# A minibinder against an archaeal thioredoxin

The starting design was a 94-residue minibinder that sat with its strands and second helix against an archaeal thioredoxin, a small redox protein.

Target sequence: MPLLDRLNRIVGGTISDLREGSFDDFVEGSRLAFVDFWASWCRPCRAMAPVIRSLAREYTDIAFGKVDTEAERALAERFAVRSIPTYLLFRNGKVVERFPGVATRDRLARKIEKWR

Starting binder: MSISLEEVKELLEENDGLIRFDTGVLVLDLAQDEDGEVALTNVGESPSATEEQKEGLDEVFPAIIAAAFIDAEAMLDAFNEYVEEAGLTITVSQ

This is the structural model for those sequences.
Amino acid sequence: MPLLDRLNRIVGGTISDLREGSFDDFVEGSRLAFVDFWASWCRPCRAMAPVIRSLAREYTDIAFGKVDTEAERALAERFAVRSIPTYLLFRNGKVVERFPGVATRDRLARKIEKWR
Amino acid sequence: MSISLEEVKELLEENDGLIRFDTGVLVLDLAQDEDGEVALTNVGESPSATEEQKEGLDEVFPAIIAAAFIDAEAMLDAFNEYVEEAGLTITVSQ
């Protein structure tokens, strides 16, 4: 079982880099998708990274992705992302939750559980 | 000068959920969510900051961010403590 456990750990905790061309397939391909809108200059975004990784490792049935708003301005505009970090939760391809700014792990997990 | 959570919520409501506090040394960007809760979106250097002032921020930014993980009031307490200690004033903008 060690190989399967290692593969599960690798699959669990994966956060996909999303671009305009892959975004729709990503959010439509899963019942729930959690998307992190960030930028490299954003200190709070960097501080949230381990929180999001922790959620991704726990919620292996949820798709986790991230969007670099400097590289993907059209996606940020499409979803009216006016500040970063911003986290969007998609259910069947549609936004059901929006979280601007720093948030606790517990608050994000409660919203995931609400829609799970 | 210090700013209370209640004053911040009023300012956010008046400014469509996004504000910036600029101290002349650091800036604090805040957003309001659908539940009316205040969240930190950025902490950074003011355009007006001198190089000497910027060096002093290495400990301030992590402290404010760490406090934001507790709650908005703790974050504002950390910000207000720095503003008072440094003798700064605060300008509000979008």
């Amino acid at each position: 079982m060690p190989l399967l456990d290692r593969l599960n750990r690798i699959v669990g905790g994966t956060i996909s880099d999303l671009r305009e061309g892959s975004f729709d397939d990503f959010v439509e391909g899963s019942r729930l998708a959690f998307v992190d809108f960030w930028a490299s200059w954003c200190r709070p975004c960097r501080a949230m990274a381990p929180v999001i990784r922790s959620l991704a490792r726990e919620y292996t049935d949820i798709a986790f992705g991230k969007v670099d708003t400097e590289a993907e301005r059209a996606l940020a505009e499409r979803f009216a992302v006016r500040s970063i970090p911003t986290y969007l939760l998609f259910r069947n391809g549609k936004v059901v939750e929006r979280f601007p700014g720093v948030a606790t792990r517990d608050r994000l997990a409660r919203k995931i559980e609400k829609w799970r | 000068m210090s700013i209370s959570l209640e004053e911040v919520k009023e300012l956010l409501e008046e400014n469509d959920g996004l504000i910036r506090f600029d101290t002349g040394v650091l800036v604090l960007d805040l957003a309001q969510d659908e539940d009316g809760e205040v969240a930190l979106t950025n902490v950074g250097e003011s355009p007006s900051a001198t190089e000497e002032q910027k060096e002093g921020l290495d400990e301030v930014f992590p402290a404010i961010i760490a406090a934001a993980f507790i709650d908005a009031e703790a974050m504002l307490d950390a910000f207000n403590e720095y503003v008072e200690e440094a003798g700064l004033t605060i300008t509000v903008s979008q």

All structures and outcomes here were computed, and none was measured at the bench.

The binder's third strand lay along the target's Gly101–Val102 loop, and its second helix covered target Arg43, Ala47, Met48 and Val51. On the flanks, binder aspartates paired with target Arg82 and Arg107. Each variant was compared with the reference, the best design up to that point.

## The second helix and the sheet

Predicted binding dropped sharply with Phe69Ser. The binder's Phe69, in the second helix, had rested on target Ala47, Met48, Val51 and Val102, whereas the serine variant could not be placed reliably. A small hydroxyl side chain probably left this nonpolar patch uncovered.

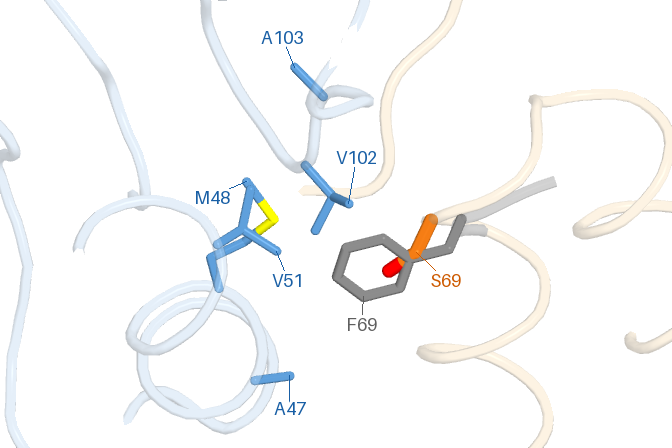
Phe69Ser near target Ala47, Met48, Val51 and Val102, with the old side chain gray, the new one orange and target residues blue. Here and below, any dashes link polar atoms that lie close in one sampled model; a bond that most other predictions lack is treated as absent in the text.

The Thr41Leu variant showed greatly diminished binding in the prediction. Thr41, on the binder's third strand, had touched target Ser83; with leucine, no dependable pose emerged. Threonine is compact and suits a strand, and the longer leucine may not have fitted beside the target loop.

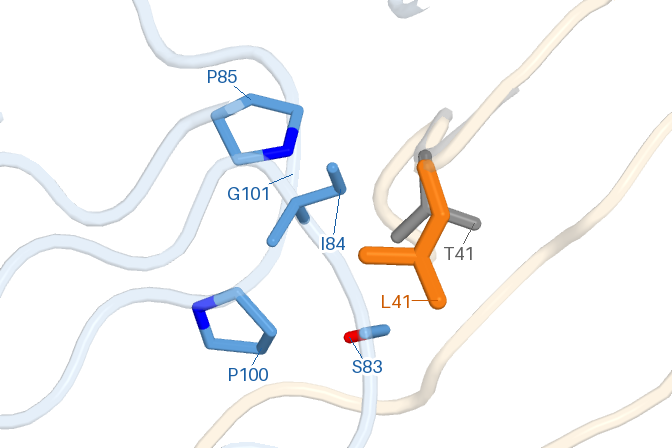
Thr41Leu laid onto the earlier pose, near target Ser83, Ile84 and Pro85.

Owing to Leu40Trp, the modelled complex weakened severely. The binder's neighbouring Leu40 had nestled against target Pro44 and Val102 and hydrogen-bonded to Val102, backbone to backbone. The variant's placement was uncertain, perhaps because an indole could not be housed without disturbing that pairing.

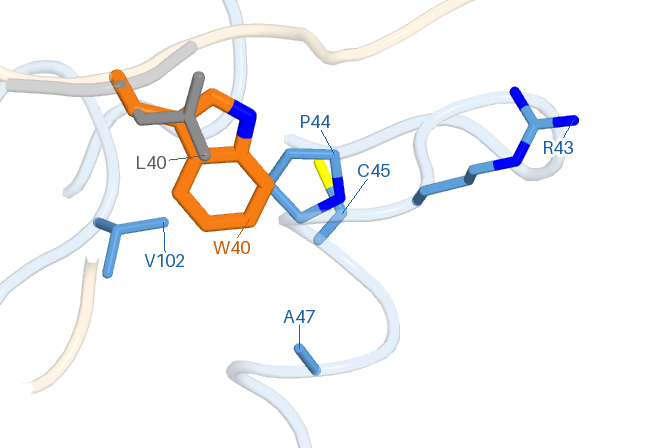
Leu40Trp laid onto the earlier pose, near target Pro44 and Val102.

Asp29Glu, in the binder's second strand, disfavored predicted binding. Neither acid made lasting contact with the target, so the contacts did not explain the loss.

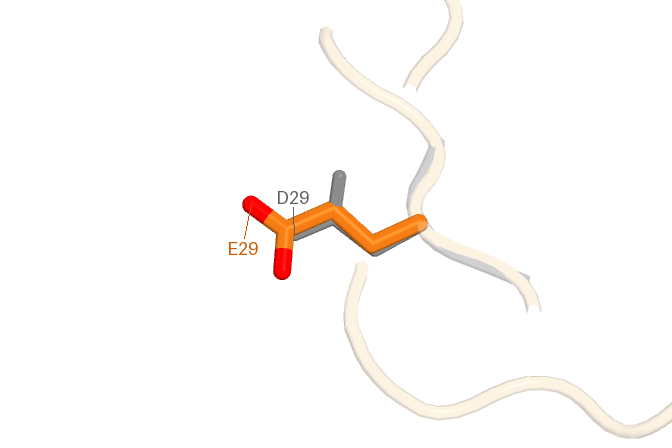
Asp29Glu, with no target residue near enough to draw.

Computed binding fell steeply with Ala68Leu. Ala68, in the binder's second helix, had only grazed target Val102, and the leucine variant found no convincing position. What looked like spare room may have been too tight for a branched side chain.

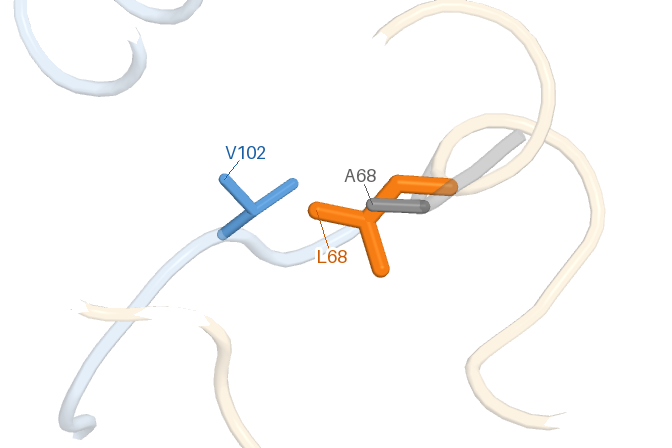
Ala68Leu laid onto the earlier pose, beside target Val102.

## The flanks and the centre

For the Leu18Gln variant, expected binding was much diminished. Leu18, on the binder's first strand, had leaned on target Arg82; glutamine left the pose unresolved. An arginine's stem offers nonpolar surface, which leucine probably matched better than an amide could.

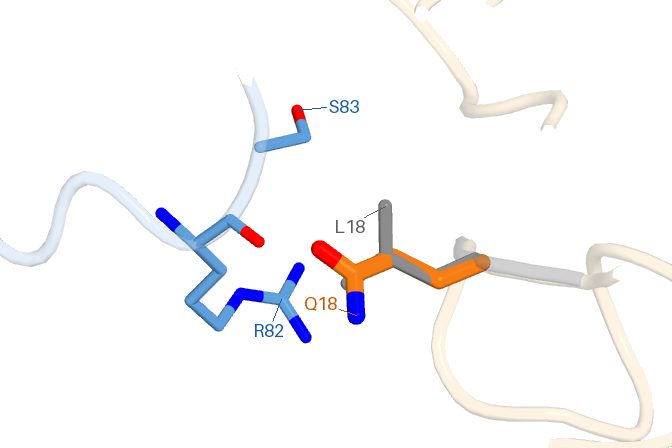
Leu18Gln laid onto the earlier pose, near target Arg82 and Ser83.

With Asp35Trp, the predicted complex became far weaker. Asp35, in a binder loop, had formed a salt bridge with target Arg107, and the variant could not be positioned with confidence. Both the lost charge and the added bulk could have mattered.

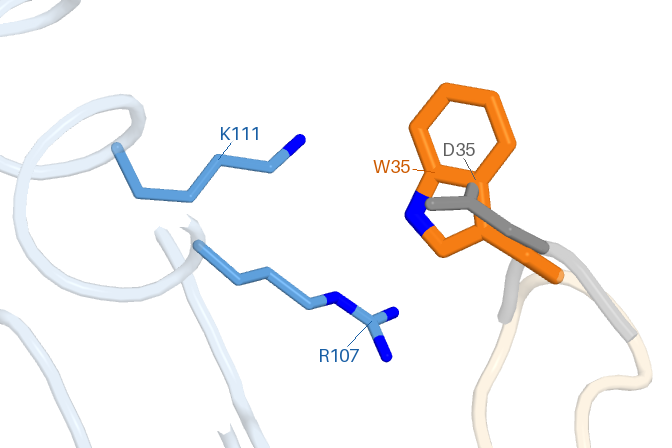
Asp35Trp near target Arg107 and Lys111.

Leu40Met, in the binder's third strand, strongly disfavored modelled binding. No reliable arrangement replaced leucine's contacts with target Pro44 and Val102. Methionine is nonpolar and similar in size, so this result, together with tryptophan's, suggested that the site depended on leucine's branched shape.

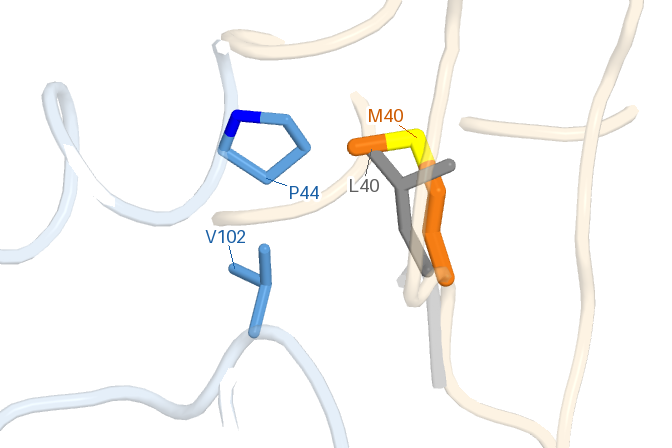
Leu40Met beside target Pro44 and Val102.

## Around the target's Arg43, Met48 and Arg82

Predicted binding dropped with Phe69Tyr. The binder's tyrosine kept target Met48 and Val51, reached Thr104 and hydrogen-bonded to the backbone of Arg105, but gave up Ala47 and Val102. As with serine, adding polarity seemed to suit this patch poorly, even with a hydrogen bond in return.

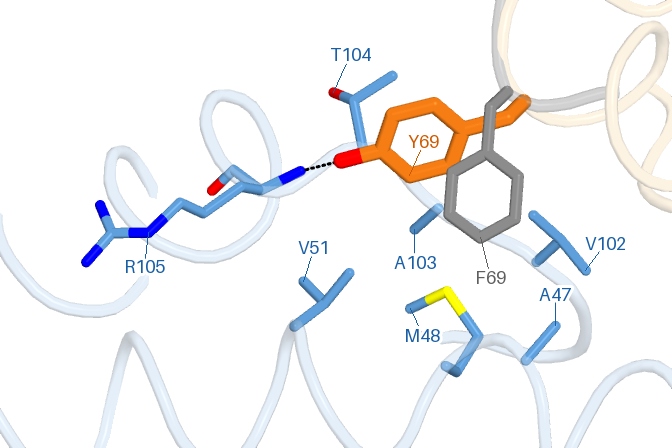
Phe69Tyr near target Met48, Val51, Thr104 and Arg105.

The Pro62Lys variant showed greatly enhanced binding in the prediction and became the reference. Neither residue at this position in the binder's second helix steadily touched the target. Nearby, however, binder Asp58 gained a salt bridge with target Arg43, and binder Ile65 settled against target Pro44. Proline lacks the backbone NH used in helical hydrogen bonding, so removing it may have let the helix seat better.

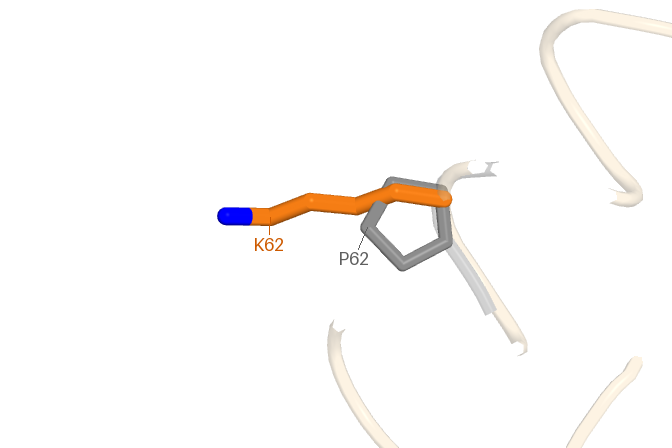
Pro62Lys, with no target residue near enough to draw.

Owing to Val43Trp, the computed complex weakened drastically. The backbone of binder Val43, on the third strand, had hydrogen-bonded to target Arg43; with tryptophan there was no trustworthy pose. The large ring probably crowded this close approach.

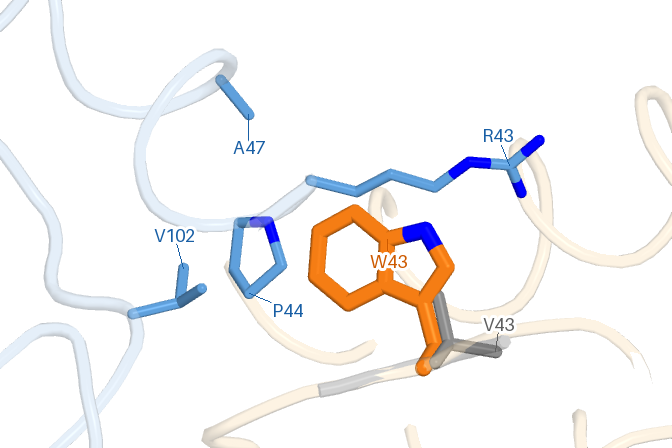
Val43Trp near target Arg43, Pro44, Ala47 and Val102.

Asp16Ser, in a binder loop, had a roughly neutral influence on predicted binding and was not kept. Both residues hydrogen-bonded to target Arg82 through their backbone. The starting design's salt bridge here was already absent from the reference, which may explain why the charge was dispensable.

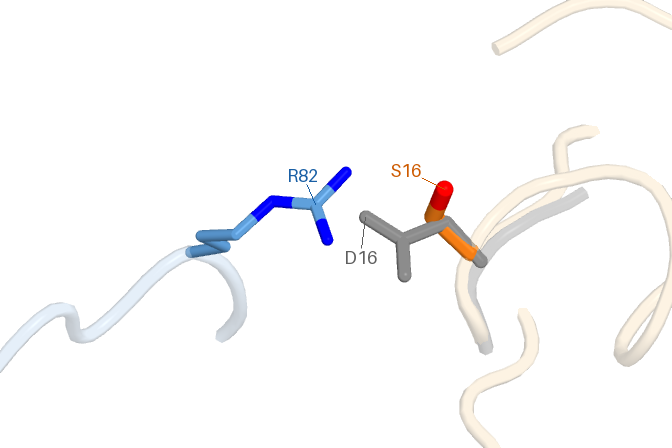
Asp16Ser beside target Arg82.

Modelled binding rose with Phe69Leu, which joined Pro62Lys in the reference. Of phenylalanine's target partners, leucine retained only Met48, yet an unfavorable approach of binder Glu34 to target Glu97 also disappeared. A smaller but still hydrophobic side chain may have let the binder settle more comfortably.

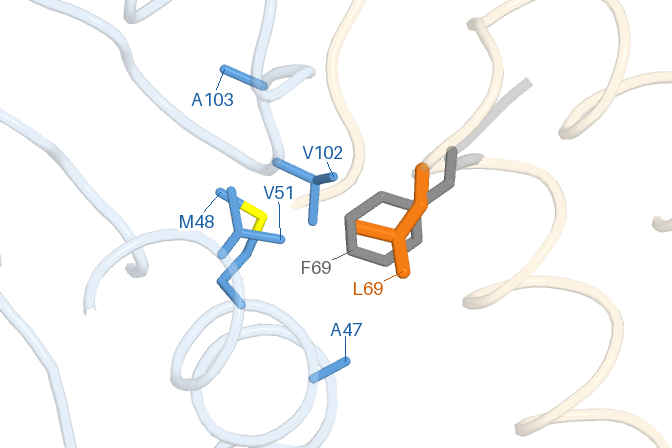
Phe69Leu near target Ala47, Met48, Val51 and Val102.

For the Leu69Glu variant, predicted binding was heavily diminished. The binder's leucine had rested on target Met48, while glutamate gave no credible placement. Burying a carboxylate against nonpolar surface is costly, which fitted the losses seen with serine and tyrosine.

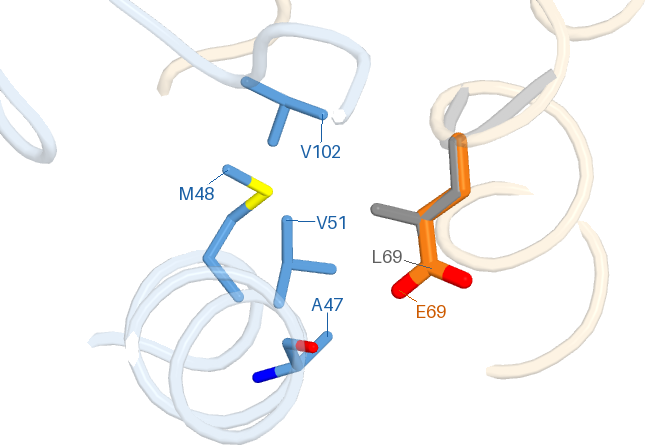
Leu69Glu laid onto the earlier pose, near target Ala47, Met48, Val51 and Val102.

## Beside the target's Pro100

With Asp33Glu, the modelled complex weakened. On the binder's second strand, glutamate kept aspartate's contact with target Pro100 and its salt bridge with Arg107. But binder Asp35 lost a salt bridge with target Lys111, and binder Leu69 left target Met48. The extra methylene may have shifted the whole binder.

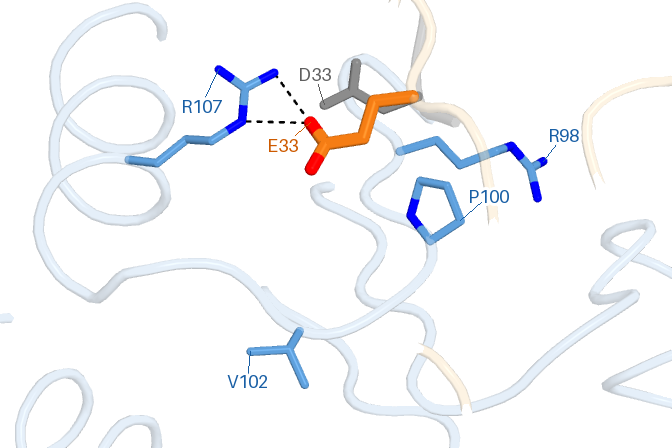
Asp33Glu near target Pro100 and Arg107.

Ala39Gly, in the binder's third strand, favored predicted binding and was carried forward. Alanine had pressed on target Gly101, whereas glycine only brushed Pro100, Gly101 and Val102. Binder Thr41 gained contact with target Ile84, although binder Asp35 came near the like-charged target Glu97. Removing the methyl group perhaps let the strand lie closer.

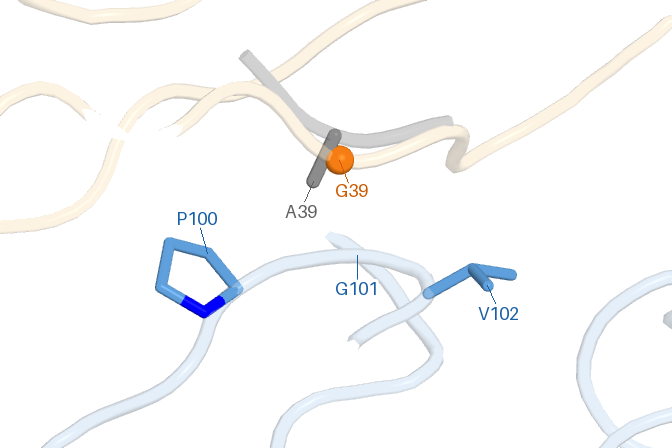
Ala39Gly beside target Pro100, Gly101 and Val102.

## The whole interface

The best design combined Pro62Lys, Phe69Leu and Ala39Gly. Its interface was modelled with confidence, and its predicted binding was far better than the starting design's.

Final binder: MSISLEEVKELLEENDGLIRFDTGVLVLDLAQDEDGEVGLTNVGESPSATEEQKEGLDEVFKAIIAAALIDAEAMLDAFNEYVEEAGLTITVSQ

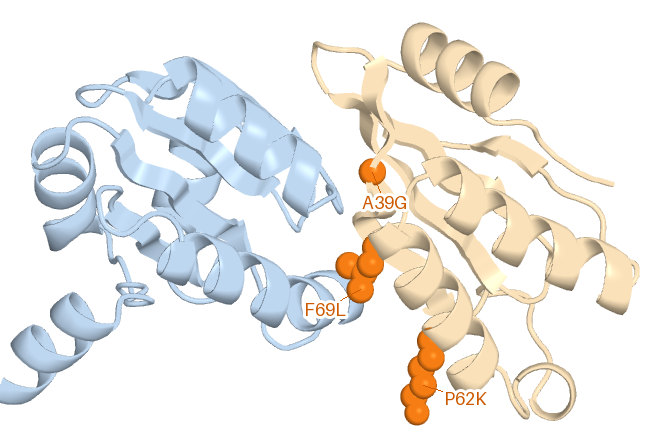
The final complex, with the target pale blue, the binder pale orange and the side chains that differ from the start as orange spheres.

At the centre, the predictions favored a closely fitted binder strand: glycine at 39, a compact threonine at 41 against target Ser83 and Ile84, and leucine at 40 against target Pro44 and Val102, with its backbone paired to Val102. In the second helix, they favored leucine at 69 on target Met48 and lysine over proline at 62, with binder Asp58, Phe61 and Ile65 meeting target Arg43.

On the flanks, they favored short acids at binder 33 and 35 facing target Arg107 and Lys111, and leucine at binder 18 against target Arg82, while position 16 tolerated serine. They disfavored extra bulk at binder 35, 40, 41, 43 and 68, methionine at 40, longer acids at 29 and 33, and polar side chains at 18 and 69.